# Editing a nanobody against a bacterial DNA alkylation repair enzyme

The target is a bacterial DNA alkylation repair enzyme, or possibly one domain of it.

Target sequence: MREWAERDDLWLRRSAIISQLRHRERTNTQLLEDVIVPNLGDREFFVRKAIGWALRQYARTNPAWVRDVVTRHTDSMSGLSRREALKHL

Starting nanobody, numbered sequentially rather than by an antibody scheme: QVQLVESGGSLVQPGGSLRLSCAASGRTVSRLDVGWFRQAPGKEREFVAAIDASEGITNYADSAKGRFTLSRDNTKNTVYLQMNSLKPDDTAVYYCAADDVDDDDDYDGMLNYWGQGTQVTVSS

Computed backbone of the complex, before any changes:
């Protein structure tokens, strides 16, 4: 998953970002952040949506961690990703 | 409930231009992430271009870069796809799709609202 997060193919990068969507309590948060961070500066619509989606889903399990990630990466996170990540918080 | 209606599809010669329209109703277009997709016969639907509601950032598939321009007109509640330098490979049904940024839908793998499509044919 970490390897896919840095590939040229945006669909592989998207797959890495959303790889833990249904993991809930089993989410590896270090891995989740590791696949998101290299992609924060990406302007591709579906990459930005995937970041927001993965964080929105995990916020249902650990909202404090998601707020913290968004705060720590405010300068690099797109408005779209941040909007989606915090949509239910 | 968002409804999308595409128009402007036509038969054109190679090198020609078309402007497709996506008229939105049920929601102001400024509150929509909007994308254009296309599907040629026997092929999977593929992404063409999108504009996000938050920042108005446009983004294009490699096949569209430099030839297609996406724009938004809030007074007409419409998104346009200007297509220049058309090639036979651009022949497809073109779909407009959107997400309402205020929906609490948990799915965004694809956009939630879709139009019926408009046919673009670029003659050989």
């Amino acid at each position: 998953m970490r390897e896919w997060a840095e590939r040229d193919d945006l669909w592989l990068r998207r797959s890495a970002i959303i790889s833990q969507l249904r993991h809930r309590e089993r989410t590896n948060t270090q891995l989740l952040e590791d696949v998101i961070v290299p992609n924060l500066g990406d302007r591709e619509f579906f990459v930005r949506k995937a970041i927001g989606w993965a964080l929105r889903q995990y916020a249902r399990t650990n909202p404090a961690w998601v707020r913290d990630v968004v705060t720590r990466h405010t300068d690099s996170m797109s408005g779209l990703s941040r909007r989606e990540a915090l949509k239910h918080l | 409930q968002v409804q999308l209606v595409e128009s402007g599809g036509s038969l054109v010669q190679p090198g020609g231009s078309l402007r497709l329209s996506c008229a939105a109703s049920g929601r102001t277009v400024s509150r929509l992430d909007v994308g254009w997709f296309r599907q040629a016969p026997g092929k999977e639907r593929e992404f063409v271009a999108a504009i996000d509601a938050s920042e108005g950032i446009t983004n294009y598939a490699d096949s569209a870069k430099g030839r297609f321009t996406l724009s938004r007109d809030n007074t007409k509640n419409t998104v346009y796809l200007q297509m220049n330098s058309l090639k036979p490979d651009d022949t497809a049904v073109y779909y407009c799709a959107a997400d309402d940024v205020d929906d609490d839908d948990d799915y965004d793998g694809m956009l939630n609202y879709w139009g019926q499509g408009t046919q673009v044919t670029v003659s050989s």

All structures and effects on binding here are computed predictions, and none is measured.

## 1. Mutant D108E

Binder D108, in CDR3, rests against target W53. Predicted affinity class for D108E: essentially unaltered. E108 only grazes W53, so the extra methylene seems to add nothing useful, and loosening this contact costs little. The starting design remains the reference.

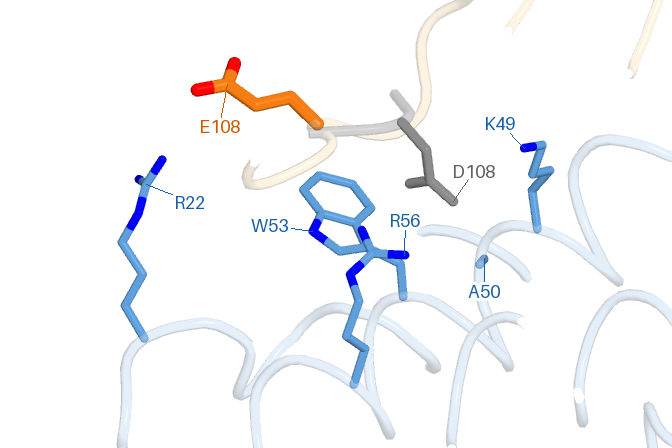
D108E near target K49, W53 and R56, with the old side chain gray, the new one orange and target residues blue. These views use one predicted model apiece and draw its polar contacts as dashes; the text counts only contacts that most of the models share.

## 2. Mutant D33I

Binder D33, in CDR1, lies against target F45 and forms salt bridges with target K49 and R83, close to the like-charged target E84. My guess from the model is that D33I weakens binding.

The mutant has no reliable pose to inspect. Isoleucine would relieve any repulsion from E84, but losing the salt bridges probably costs more. D33 stays.

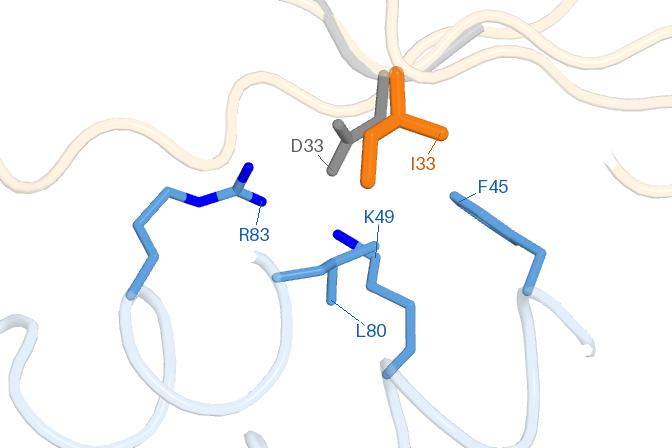
D33I laid onto the reference pose, with target F45, K49, L80 and R83.

## 3. Mutant D106E

Binder D106, in CDR3, has no consistent contact with the target. D106E likely leaves modelled complex formation unaffected. E106 just brushes target W53 and R56, apparently too lightly for its longer reach to matter. The edit is not kept.

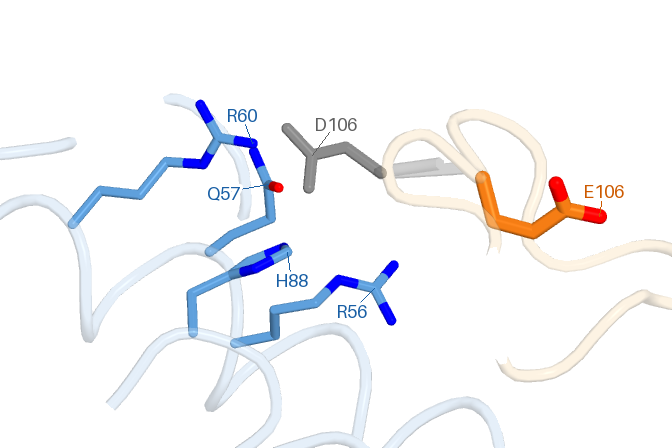
D106E with target R56, Q57, R60 and H88.

## 4. Mutant S54K

Binder S54, in CDR2, hydrogen-bonds to target R83. Predicted binding after S54K is worse than that of the reference.

The model cannot place this mutant with confidence. A plausible cause is that lysine replaces a small hydrogen-bond partner with a long, positive side chain beside a positive arginine. S54 stays.

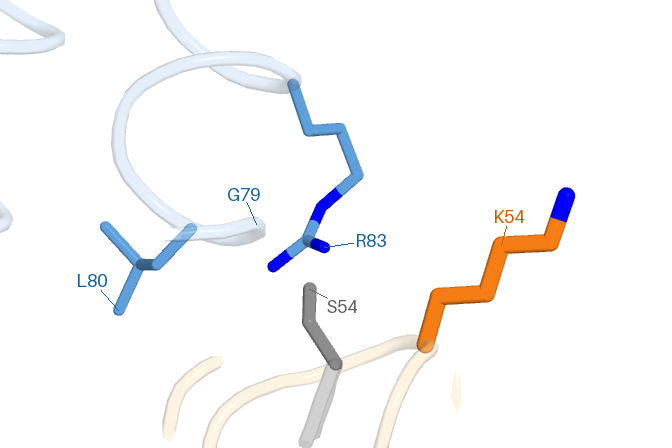
S54K with target G79, L80 and R83.

## 5. Mutant E55D

Binder E55, in CDR2, sits against target G79 and hydrogen-bonds to its backbone. With E55D in place, the binder is predicted to outperform the reference.

D55 forms a salt bridge with target R48, nestles against target S78 and G79, and hydrogen-bonds to the target backbone at G79 and L80. Binder S54 also settles against G79. The shorter side chain seems to hold the same charge where it can engage both the arginine and the backbone amides. This mutant becomes the reference.

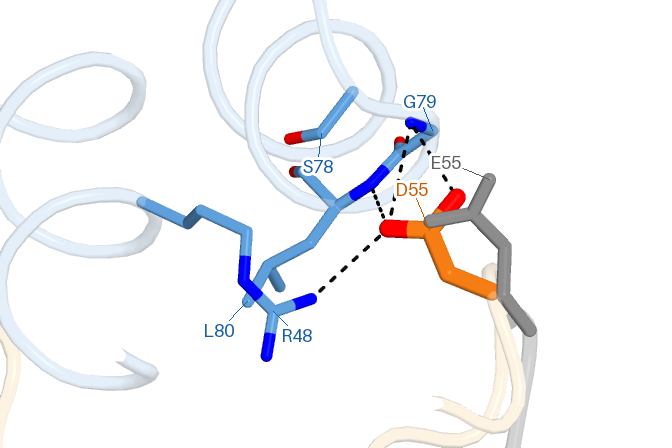
E55D with target R48, S78, G79 and L80.

## 6. Mutant N59R

Binder N59, in CDR2, lies against target E44 and F45, hydrogen-bonding to E44 and to the backbone of F45. The computed effect of N59R on binding is strongly detrimental.

No dependable pose emerges. Arginine could in principle pair with E44, but it is probably too long for a site where a compact amide reaches the target backbone. N59 stays.

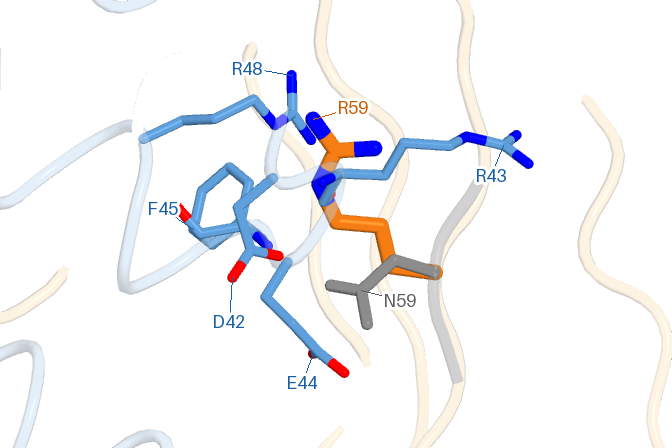
N59R laid onto the reference pose, with target R43, E44, F45 and R48.

## 7. Mutant V34I

Binder V34, in CDR1, makes no lasting contact with the target. Predicted affinity class for V34I: about the same.

I34 does not engage the target either. Elsewhere, binder N59 trades its hydrogen bond to target E44 for bonds to target R48 and the backbone of target R43, and binder D106 loses a salt bridge that it makes with target R60 in the current reference. These shifts may cancel or simply matter little. The edit is not kept.

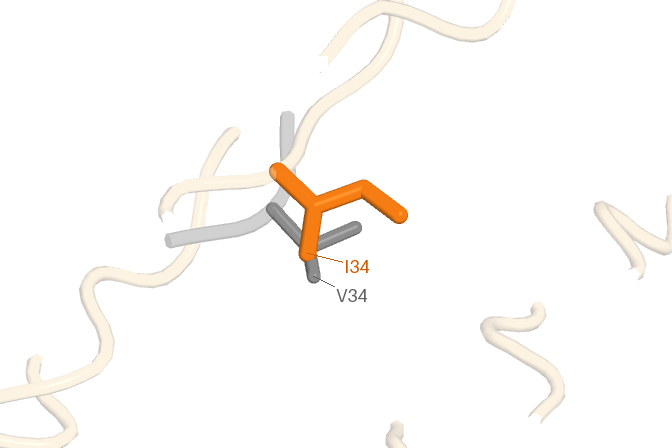
V34I, with no target residue near enough to draw.

## 8. Mutant D99Q

Binder D99, in CDR3, forms a salt bridge with target K49. D99Q is expected to strongly disfavor complex formation. The mutant's placement is uncertain, but the size of the loss suggests that a longer, neutral amide cannot stand in for the carboxylate facing this lysine. D99 stays.

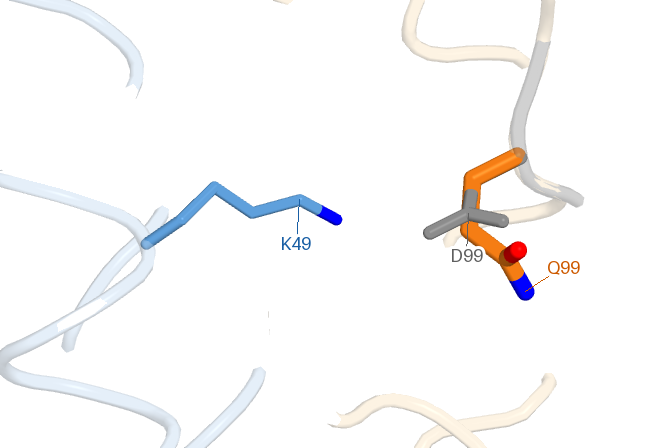
D99Q laid onto the reference pose, with target K49.

## 9. Mutant V101A

Binder V101, in CDR3, leans on target R83. Modelled binding after V101A is far worse than that of the reference.

There is no trustworthy pose from which to read new contacts. Valine's branched side chain probably covers the nonpolar part of the arginine and may also steady the loop, and alanine would do less of both. V101 stays.

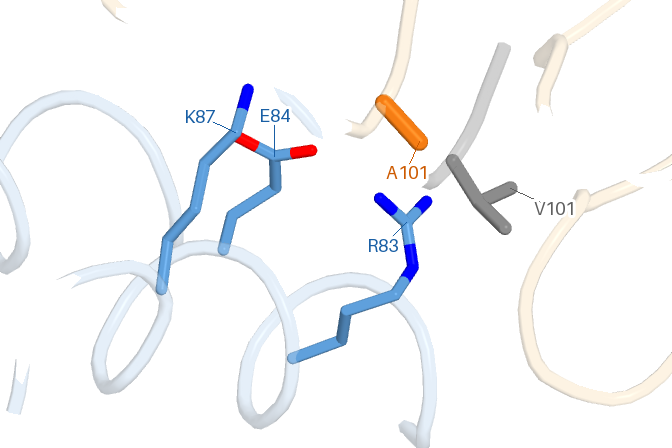
V101A with target R83, E84 and K87.

## 10. Mutant D105Y

Binder D105, in CDR3, makes only glancing contact with target H88. With D105Y in place, the binder is predicted to outperform the reference by a wide margin.

Y105 lies against target K49, W53 and E84 and hydrogen-bonds to the K49 backbone, while its own backbone bonds to target R56. Binder D104 gains a salt bridge with R56, and binder D108 stops packing against W53. The gain may come from the ring's new contacts, from removing a poorly used charge in a very acidic loop, or from both. This mutant, which also carries E55D, becomes the reference.

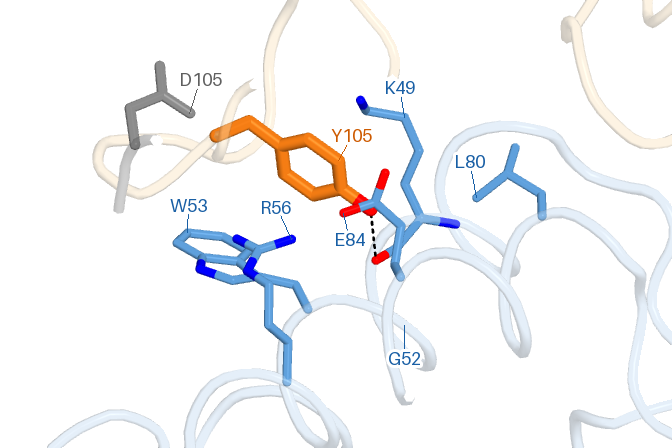
D105Y, with the previous binder laid onto the new pose near target K49, W53, R56 and E84.

## 11. Mutant D99V

Binder D99, still paired with target K49, now changes to a hydrophobic residue. With D99V in place, the binder is expected to fall far short of the reference.

The model finds no convincing pose. Both a polar and a nonpolar neutral replacement fare badly, which points to the negative charge as the feature that matters. D99 stays.

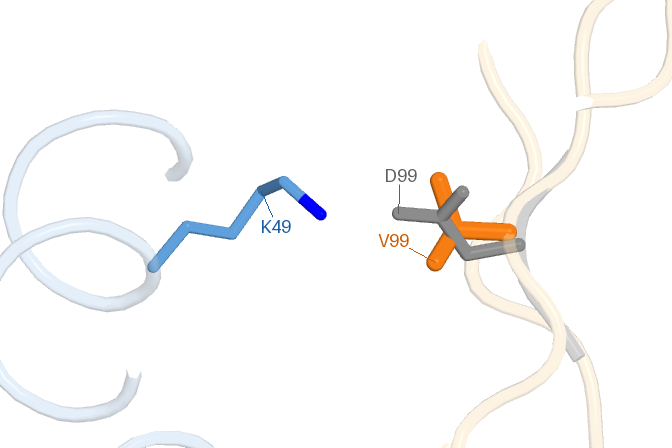
D99V laid onto the reference pose, with target K49.

## 12. Mutant Y107D

Binder Y107, in CDR3, only skims target W53 in the current reference. The predicted effect of Y107D on binding is detrimental.

The backbone of D107 hydrogen-bonds to W53, but binder D104 loses its salt bridge with target R56. Another acid in this crowded run of aspartates may shift the loop, or the ring may have helped support its shape. Y107 stays.

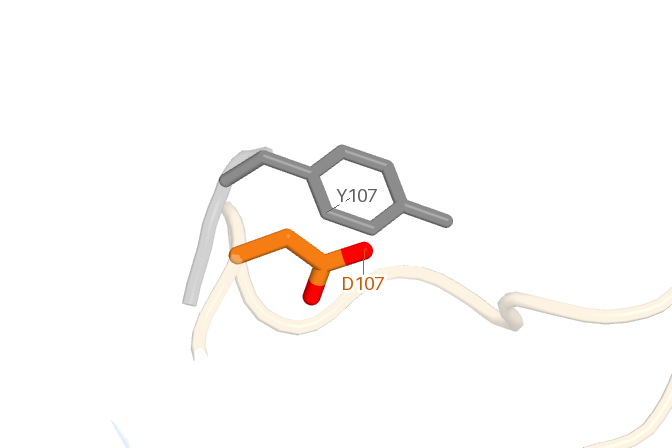
Y107D, with the previous binder laid onto the new pose and no target residue near enough to draw.

## 13. Mutant D102L

Binder D102, in CDR3, has only marginal contact with target K87. Computed affinity class for D102L: compromised.

L102 touches K87 just as lightly, so the local contacts do not explain the result. Over in CDR2, binder D55 loses its salt bridge with target R48 and its packing against target S78 and G79, which may reflect a change in how the whole nanobody sits. D102 stays.

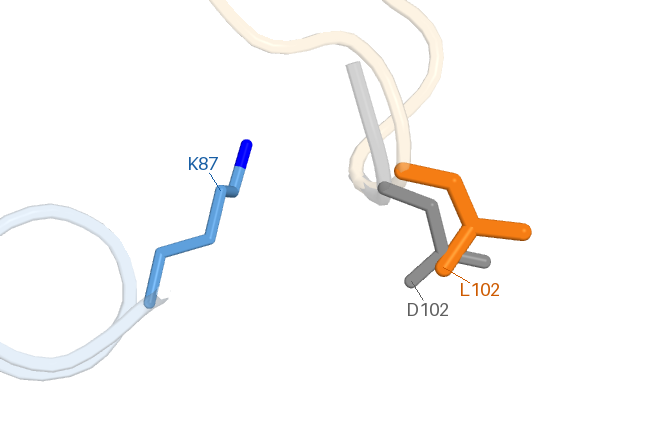
D102L with target K87.

## 14. Mutant Y105R

Binder Y105 rests against target K49, W53 and E84, with hydrogen bonds to the K49 backbone and from its own backbone to target R56. My guess from the prediction is that Y105R strengthens binding.

R105 gives up those contacts and makes only a backbone hydrogen bond to target K87. Binder D106 now lies against R56 and gains a salt bridge with K87 and a hydrogen bond to target H88. In exchange, binder V101 loses its backbone bond to K87, and binder D104 loses its salt bridge with R56 and its hydrogen bond to H88.

The benefit seems to come from a rearranged loop, since the arginine side chain has no clear target partner. Tyrosine and arginine both improve on aspartate here, so shedding the negative charge may contribute in each case. This mutant becomes the reference.

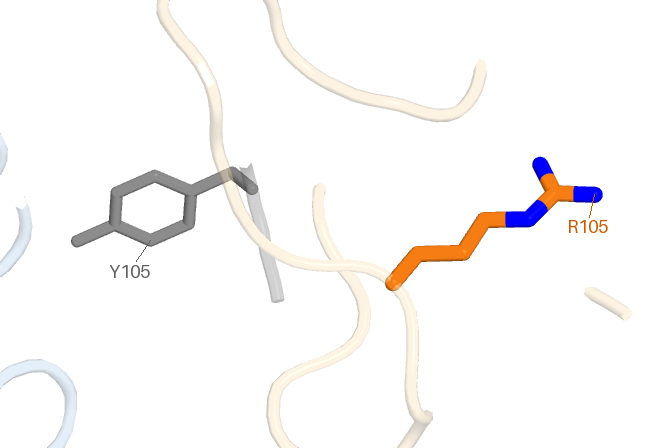
Y105R, with the previous binder laid onto the new pose and no target residue near enough to draw.

## 15. Mutant A50R

Binder A50, in CDR2, sits against target F45. A50R likely disfavors complex formation, and the predicted loss is large. The pose is unresolved, but a long, charged side chain probably cannot fit where a methyl group meets the aromatic ring. A50 stays.

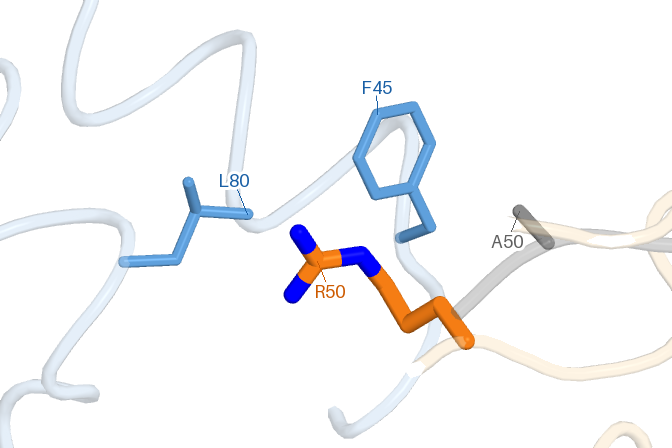
A50R with target F45 and L80.

## 16. Mutant D106Y

In the current reference, binder D106 lies against target R56 and H88, forms salt bridges with target R56 and K87, and hydrogen-bonds to H88. Predicted binding after D106Y is far worse than that of the reference.

Y106 merely grazes target W53 and Q57, and binder R105 loses its backbone bond to K87. The carboxylate appears to anchor this arrangement of the loop. The earlier neutral result for D106E is compatible with that reading, since that edit keeps the charge and precedes these contacts. D106 stays.

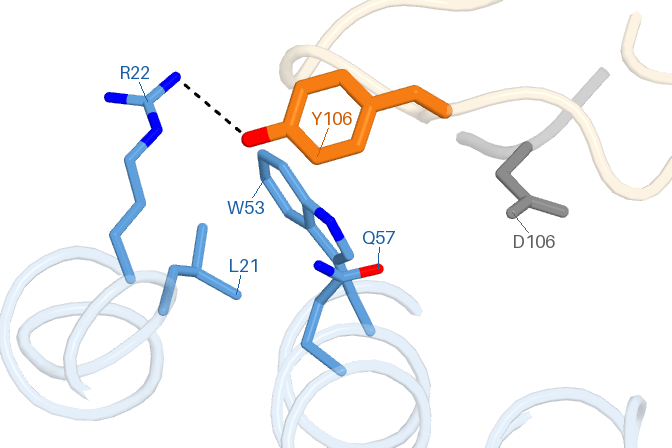
D106Y, with the previous binder laid onto the new pose near target L21, R22, W53 and Q57.

## The final design and what the target wants

The best design is mutant 14, which differs from the start by E55D and D105R, the latter reached by way of tyrosine. It is predicted to bind far better than the starting nanobody, and its interface is modelled with confidence.

Final sequence: QVQLVESGGSLVQPGGSLRLSCAASGRTVSRLDVGWFRQAPGKEREFVAAIDASDGITNYADSAKGRFTLSRDNTKNTVYLQMNSLKPDDTAVYYCAADDVDDDRDYDGMLNYWGQGTQVTVSS

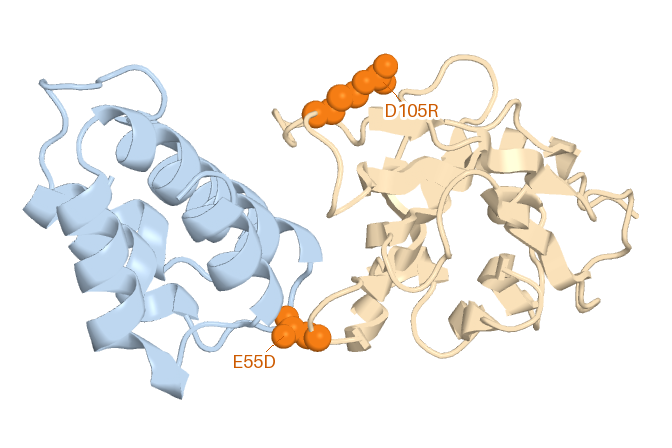
The final complex, with the target pale blue, the binder pale orange and the side chains changed by E55D and D105R as orange spheres.

The predictions favor short acidic side chains placed against the target's basic residues. Binder D33 pairs with target K49 and R83, binder D99 with target K49, binder D52 and D55 with target R48, and binder D106 with target R56 and K87. Length matters at binder position 55, where aspartate does better than glutamate.

They also favor a close fit around the target's exposed phenylalanines. Target F45 meets the small binder A50 and the compact amide of binder N59. Binder L111 also touches it, and the binder's framework F37 and F47 cover target F46, although no edit tests those three positions. Beside target R83, the preferred binder residues are a small hydrogen-bonding serine at 54 and a branched, nonpolar valine at 101.

Acid is not favored everywhere in CDR3. Binder position 105 does better with tyrosine and better still with arginine, and position 107 prefers tyrosine to aspartate. The changes to avoid in the binder are neutral replacements for the paired acids at 33, 99 and 106, long basic side chains at 50, 54 and 59, and trimming V101. Even the lightly engaged D102 is preferred to leucine, so sparse contacts alone do not show that a position is free to change.